Designing a minibinder for a cyanobacterial SprT-like protein

The target is a SprT-like domain-containing protein from Cyanophyceae, possibly a single domain of a longer chain. Its site is a mostly helical surface where hydrophobic side chains lie among charged and polar ones, and the binder is a helical miniprotein of 71 residues.

Target sequence: MADPFVRGSDYLNRVRQLALDPSDIELPEDINDRIRICTWIGEHGDAVNAELQSCLDACHQCFGGDRRRPMRILAAPLAERLGVDALCNIHLDPVVIFVDVGRIDPADWLSVVVHEYAHAHLKSPGHGRSFLEVVTHLCLGLGLPPPTVEGTGDAPDDEKLLRHWPHCQSTRDPQRWWRGSP

Starting binder: MKKLTKEEIKKIEEMAKEFKEAAEENGSSFTEEEYEKVAINMILDIAKSIVPSDFDVNEIIKIIKKVLKEN

Predicted starting complex, target first:
């Protein structure tokens, strides 16, 4: 079995190839921090991705088999400039969802996955009516509170609210957690 | 294609030396092939922020390999 650092380094190289822009997957410039992050990912990445896969599978179960789009889901440290906890590369087949698990309480992972699943399902970055309909369907099927918007998802203010939904409070220090610090 | 400056070469040499020290402190167990590959990949990723985008990647790789083989 390869050293955990090698496994984590190889994992991040593969994730970067699946991202729309490789720079969306960000590591610190400090070499010691990079080694710690890669080692942590090599030791724990499979377990984290299995939990994310469970969230994805739960979303799939809200649709009949003929309506399910092939999707992958992967944990990844996302660049701070993106200002998001997750993102979806809808230009791949299968579509790939990335979740920055170090920034989000595990109890909130399902809601974050619902948001990205809707983009993947629709193959659309938009937060309009179709997005609201898919998210609402998923929330009802999963027992989650759906987003509260004033209109049908077509108003500019509704789209802004949906873009930032779900609002999750960070429970970890992202700059330290990916380095293996609690 | 631009040549690396003396300052850029020195920074790359320092990163390769840091990699050697950090890998030992981390307790990493690499094959010889893995060691070079991982060091090259990591240092090239960092170097994209410190050298011009039109630099010769092979020049950087040569510097890394030289430092990794030094005692």
């Amino acid at each position: 079995m390869a050293d955990p650092f090698v496994r984590g380094s190889d994992y991040l190289n593969r994730v970067r190839q699946l991202a729309l822009d490789p720079s969306d997957i960000e590591l610190p410039e400090d070499i010691n921090d990079r080694i710690r992050i890669c080692t942590w990912i090599g030791e724990h990445g499979d377990a984290v991705n299995a939990e994310l896969q469970s969230c994805l599978d739960a979303c799939h179960q809200c649709f009949g088999g003929d309506r399910r789009r092939p999707m992958r889901i992967l944990a990844a440290p996302l660049a701070e400039r993106l200002g998001v906890d997750a993102l979806c590369n809808i230009h791949l087949d299968p579509v790939v969802i990335f979740v920055d698990v170090g920034r989000i309480d595990p109890a909130d992972w399902l809601s974050v996955v619902v948001h990205e699943y809707a983009h993947a399902h629709l193959k659309s970055p938009g937060h309009g009516r179709s997005f609201l309909e898919v998210v609402t369907h998923l929330c009802l099927g999963l027992g989650l509170p759906p987003p509260t918007v004033e209109g049908t998802g077509d108003a500019p203010d509704d789209e802004k609210l949906l873009r930032h939904w779900p609002h999750c409070q960070s429970t970890r220090d992202p700059q330290r957690w990916w380095r293996g610090s609690p | 294609m631009k040549k690396l400056t003396k300052e850029e070469i020195k920074k790359i040499e320092e990163m390769a030396k840091e990699f050697k020290e950090a890998a030992e402190e981390n307790g990493s167990s690499f094959t010889e092939e893995e060691y070079e590959k991982v060091a090259i990949n990591m240092i090239l990723d960092i170097a994209k922020s410190i050298v011009p985008s039109d630099f010769d990647v092979n020049e950087i790789i040569k510097i890394i390999k030289k430092v990794l083989k030094e005692n």

Every statement about binding here comes from a prediction, and the structures too are computed rather than measured. Each design makes substitutions in the working design, the best binder so far, and is compared with it.

1. Does Lys62Glu loosen the binder's hold on the target? No, the predicted hold becomes firmer. Position 62 lies in the binder's third helix, and neither lysine nor glutamate makes a steady contact with the target, so the contacts do not explain the gain. Lys62Glu enters the working design.

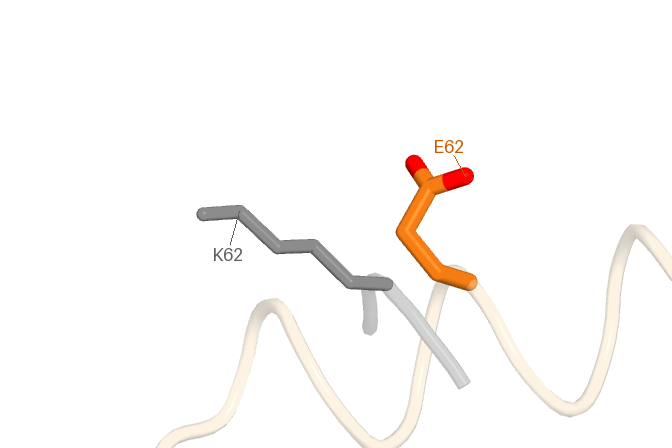
Lys62Glu, with no target residue near enough to draw; close-ups show the old side chain in gray, the new in orange and target residues in blue. Dashes in these pictures mark polar contacts in a single prediction; some don't hold up in repeat predictions, and the text doesn't count them.

2. If Glu18Asp/Ala22Ile/Ile46Asn were the only difference from the working design, would binding stay the same? No, it is predicted to fall sharply, and the binder cannot be placed with confidence. In the working design, first-helix Glu18 rests against target Ile31, Ala22 grazes target Asn32 and Ile35, and second-helix Ile46 lies on target Glu29, Ile31 and Arg34. Polar asparagine may suit the surface of Ile31 poorly, but any of the three substitutions could be responsible.

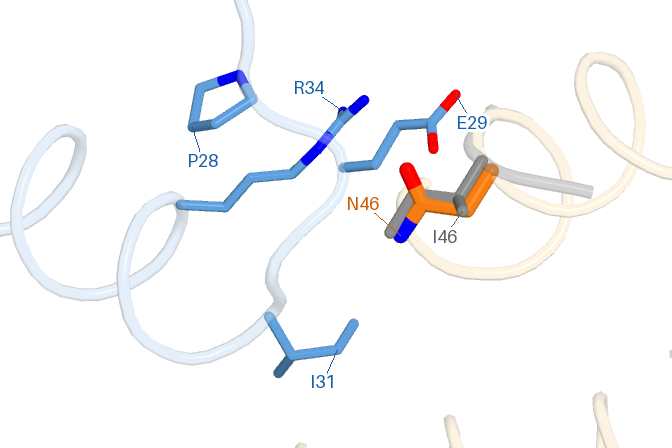
Ile46Asn, laid onto the earlier design's pose, with target Pro28, Glu29, Ile31 and Arg34.

3. Is Ala23Thr a neutral change for binding? Yes, the prediction is about the same. In the binder's first helix, alanine only brushes target Ile35, and threonine brushes both Ile35 and Phe5. The position seems peripheral enough to accept a slightly larger side chain without profiting from it. The working design keeps alanine.

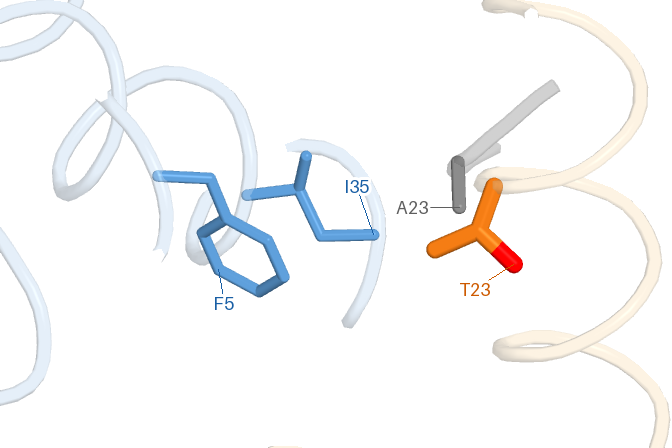
Ala23Thr with target Phe5 and Ile35.

4. Is Thr5Ser/Glu18Leu/Glu34Gln favourable or unfavourable? Strongly unfavourable for predicted binding, with no reliable pose. Binder Thr5, in a loop, has no lasting target contact, while second-helix Glu34 leans on target Val6. Binder Glu18 sits near the like-charged target Asp30, so leucine might seem a natural way to remove repulsion while still covering target Ile31. Any such benefit is hidden in this combination, and the loss cannot be traced to one substitution.

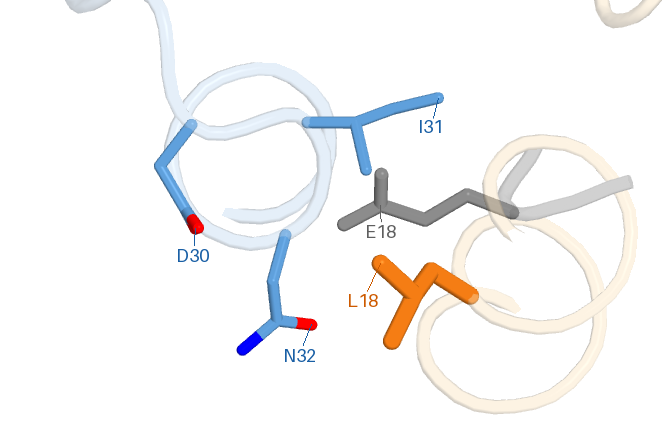
Glu18Leu with target Asp30, Ile31 and Asn32.

5. Would Ser49Gln make the binder behave any differently? Yes, it is expected to bind more weakly. Serine, in the binder's second helix, hydrogen-bonds to target Glu29, whereas the longer glutamine bonds to target Arg34. Elsewhere, binder Asn26 loses its hydrogen bond to target Thr39. The exchange of partners may be a poor trade in this setting, and serine stays for now.

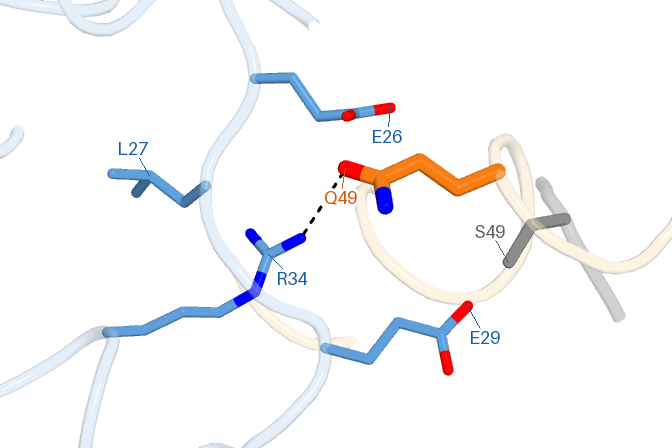
Ser49Gln, with the old binder laid onto the new pose, near target Glu26, Leu27, Glu29 and Arg34.

6. Does Val38Ile reduce the binder's grip? Yes, the modelled grip is weaker. Both side chains sit in the second helix and press against target Phe5 and Val6, so a change of partners is not the explanation. Perhaps valine already fills the space and isoleucine's extra carbon crowds it.

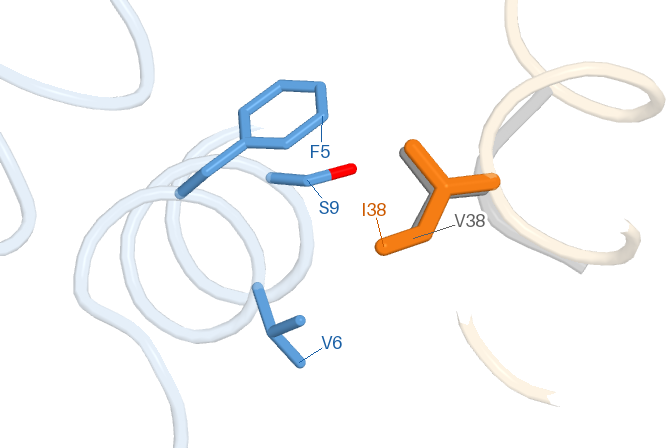
Val38Ile with target Phe5, Val6 and Ser9.

7. With Asp45Val as the only difference, would binding remain the same? No, it is predicted to drop steeply, and no trustworthy pose emerges. Aspartate, in the binder's second helix, forms salt bridges with target Arg16 and Arg34. Valine can offer these arginines neither a negative charge nor a side-chain hydrogen bond, which probably accounts for the loss.

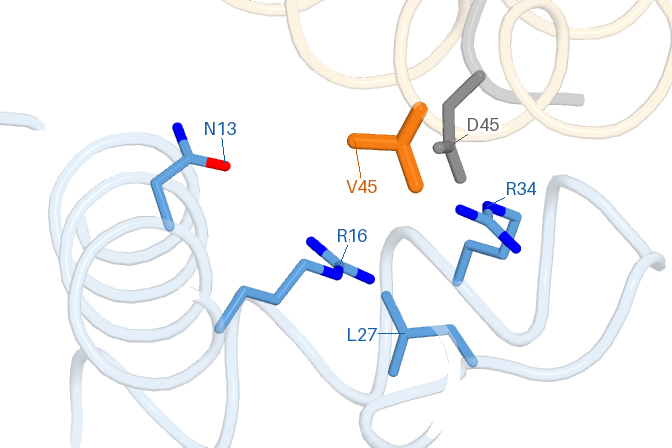
Asp45Val with target Asn13, Arg16, Leu27 and Arg34.

8. Is Phe19Val/Ala23Ile/Asp45Asn neutral? No, it is computed to be highly detrimental, leaving the binder's position uncertain. Binder Phe19, in the first helix, spans target Phe5, Ile31 and Ile35, a reach that valine lacks. Isoleucine adds bulk where Ala23 skims target Ile35, and asparagine keeps the shape of Asp45 without its charge. The result fits a need for that charge but does not isolate it.

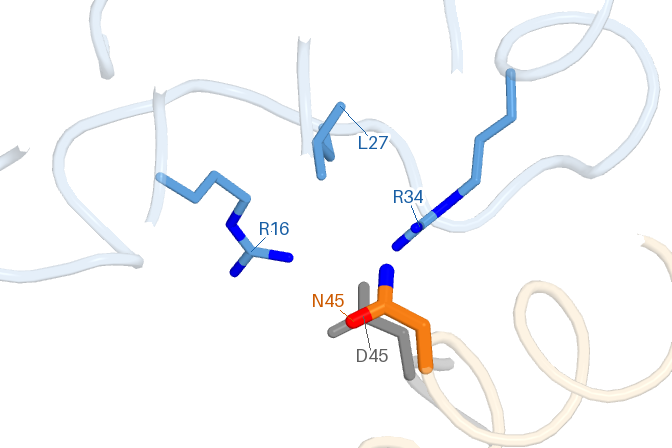
Asp45Asn, laid onto the earlier design's pose, with target Arg16, Leu27 and Arg34.

9. Does Glu18Gln/Phe19Tyr/Ile43Phe help or hinder binding? It hinders, according to the prediction, and the pose is again unreliable. Glutamine removes the charge near target Asp30, tyrosine adds a hydroxyl to the ring that meets target Phe5, Ile31 and Ile35, and phenylalanine enlarges a second-helix residue that has no steady target contact. The hydroxyl may be unwelcome among hydrophobic neighbours, though the three effects cannot be separated.

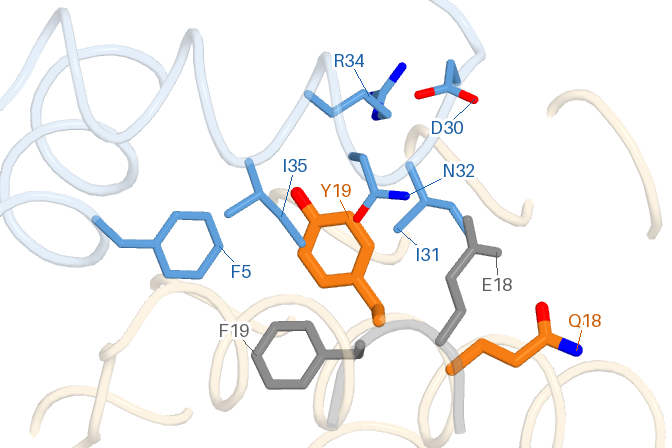
Phe19Tyr and Glu18Gln with target Phe5, Asp30, Ile31, Asn32, Arg34 and Ile35.

10. Would Met15Phe change how the binder holds the target? Yes, the predicted binding is weaker. Methionine, in the first helix, makes only glancing contact with target Ile31, while phenylalanine settles against it. More contact is therefore not automatically better. The rigid ring may fit its surroundings less well than the flexible chain does.

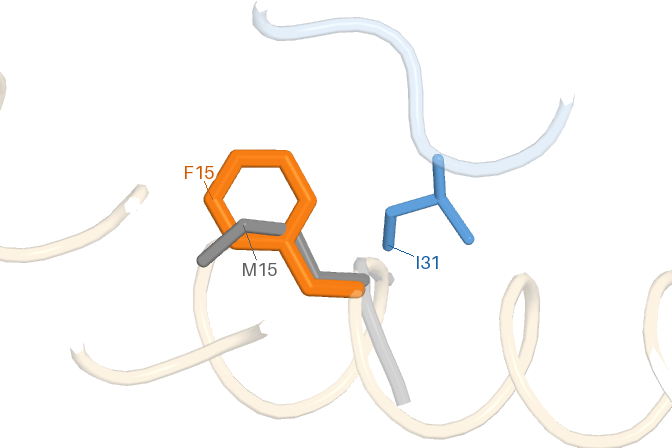
Met15Phe with target Ile31.

11. Does Phe30Met weaken the hold? No, the computed hold becomes much firmer. From the loop between the binder's first two helices, phenylalanine lies against target Asp3, Phe5 and Val6. Methionine keeps the two hydrophobic partners and leaves the aspartate, perhaps because a flexible chain adapts better to this patch. The hydrogen bond from binder Asn26 to target Thr39 disappears, so it is evidently dispensable here. Phe30Met is carried forward.

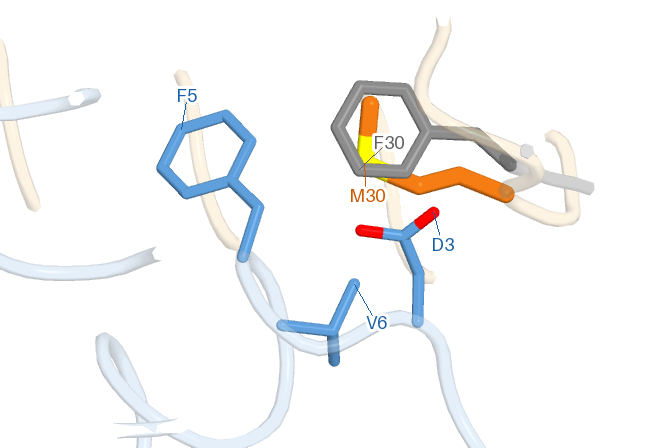
Phe30Met with target Asp3, Phe5 and Val6.

12. If Asn26Gln/Met30Phe/Val38Ile were the only difference, would binding be unchanged? No, it is expected to decrease greatly. Glutamine, in the binder's first helix, stays against target Ile35 and restores the hydrogen bond to target Thr39. Phenylalanine returns to target Asp3, and isoleucine keeps valine's contacts with target Phe5, Val6 and Ser9. Those last two residues have each fared worse in single comparisons, so they plausibly explain the loss, leaving the effect of glutamine unknown.

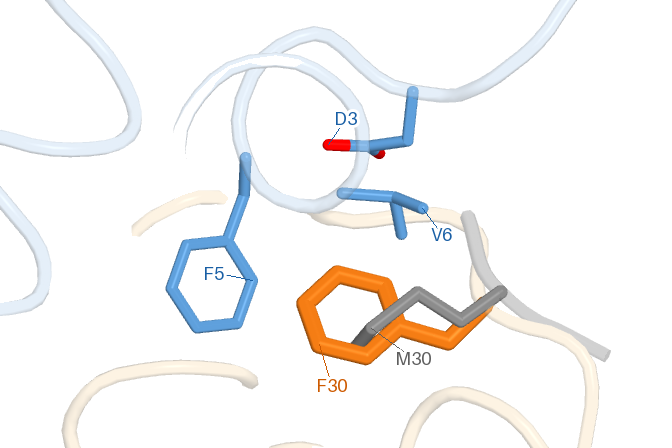
Met30Phe with target Asp3, Phe5 and Val6.

13. Is Ser29Lys/Asn41Asp/Ser49Gln a neutral change? No, it is predicted to be beneficial. At binder loop position 29, the hydrogen bond to target Asp3 survives, as a backbone bond can when the side chain changes. In the second helix, Asp41 hydrogen-bonds to target Asn13, which asparagine only grazed. Gln49 gives up serine's bond to target Glu29 and just skims target Leu27, Glu29 and Arg34. Since Ser49Gln alone was unfavourable earlier, the other two are likelier sources of the gain, but neither is tested alone. All three join the working design.

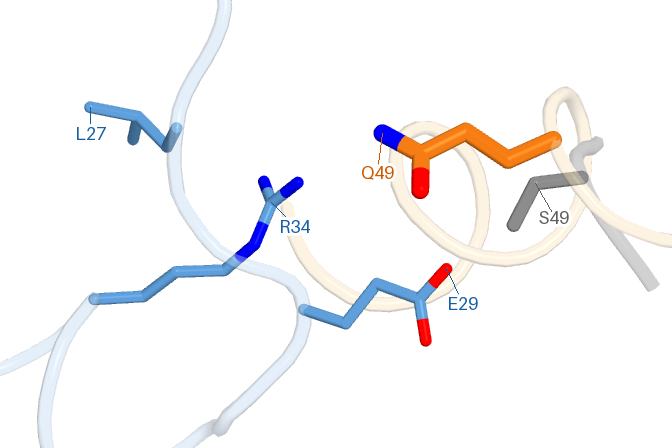
Ser49Gln with target Leu27, Glu29 and Arg34.

14. Is Ile46Val favourable or unfavourable? Very unfavourable for modelled binding. Isoleucine lies against target Ile31 and Arg34, while valine, one carbon shorter, loses Ile31 and touches target Glu29 and Arg34. Binder Phe19 gains contact with target Ile35 and binder Asn26 regains its bond to target Thr39, yet these do not compensate. A close hydrophobic fit against Ile31 appears to matter more.

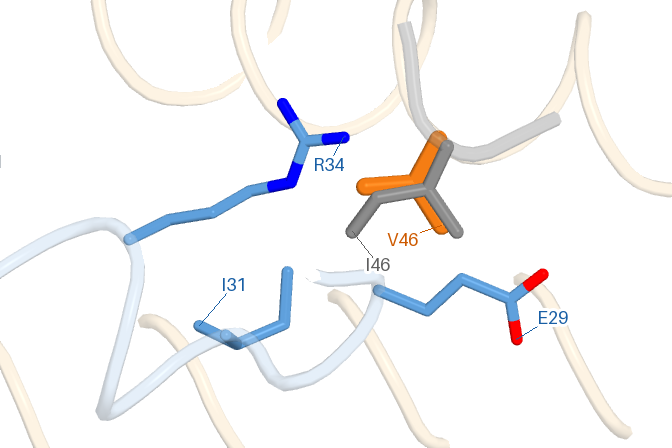
Ile46Val with target Glu29, Ile31 and Arg34.

15. Would Ile46Tyr leave the binder binding any differently? Yes, far more weakly in the prediction, with no dependable pose. A large ring with a polar tip may not fit where isoleucine meets target Ile31 and Arg34. Taken with the valine result, this suggests that the spot is particular about size and shape. Isoleucine stays.

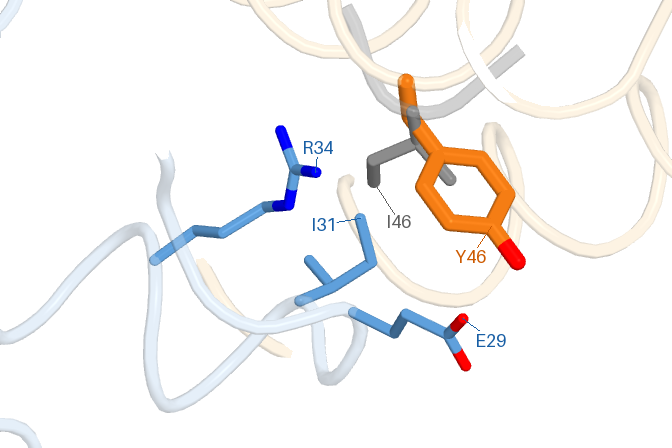
Ile46Tyr with target Glu29, Ile31 and Arg34.

The best design overall is the thirteenth, which differs from the start by Ser29Lys/Phe30Met/Asn41Asp/Ser49Gln/Lys62Glu. It is predicted to bind far better than the starting binder, and its interface is modelled with confidence.

Final binder: MKKLTKEEIKKIEEMAKEFKEAAEENGSKMTEEEYEKVAIDMILDIAKQIVPSDFDVNEIIEIIKKVLKEN

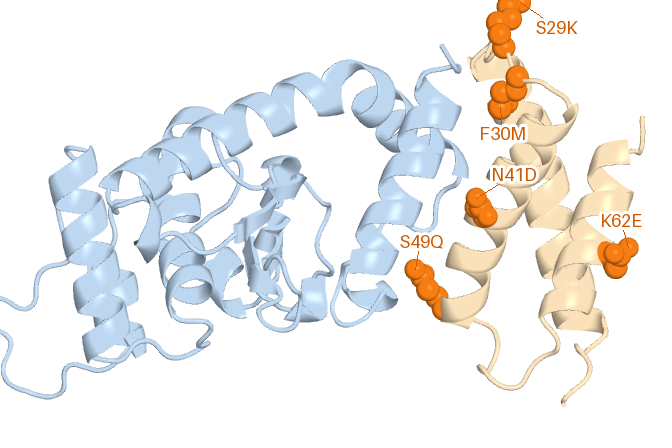
The whole final complex, with the target in pale blue, the binder in pale orange and side chains that differ from the start as orange spheres.

What, then, does this target want? The predictions favor closely fitted hydrophobic side chains over target Phe5, Val6, Ile31 and Ile35. On the binder, that means flexible methionine at 30 and 15, compact valine at 38 and isoleucine at 46. Binder Phe19 and Met42 complete this surface, although Phe19 is only changed in combinations and Met42 is never varied.

Beside that patch, the predictions favor a negative charge at binder position 45, facing target Arg16 and Arg34. The final model also pairs binder Lys37 with target Asp10, binder Asp41 with target Asn13, and the backbone of binder Lys29 with target Asp3, though the worth of each is untested. Away from the interface, glutamate is preferred to lysine at binder position 62.

The predictions argue against phenylalanine at binder positions 15 and 30, extra bulk at 38, loss of the charge at 45, and either shortening Ile46 or replacing it with a ring. They also give no reason to sacrifice hydrophobic fit for a hydrogen bond to target Thr39, which the best design does without.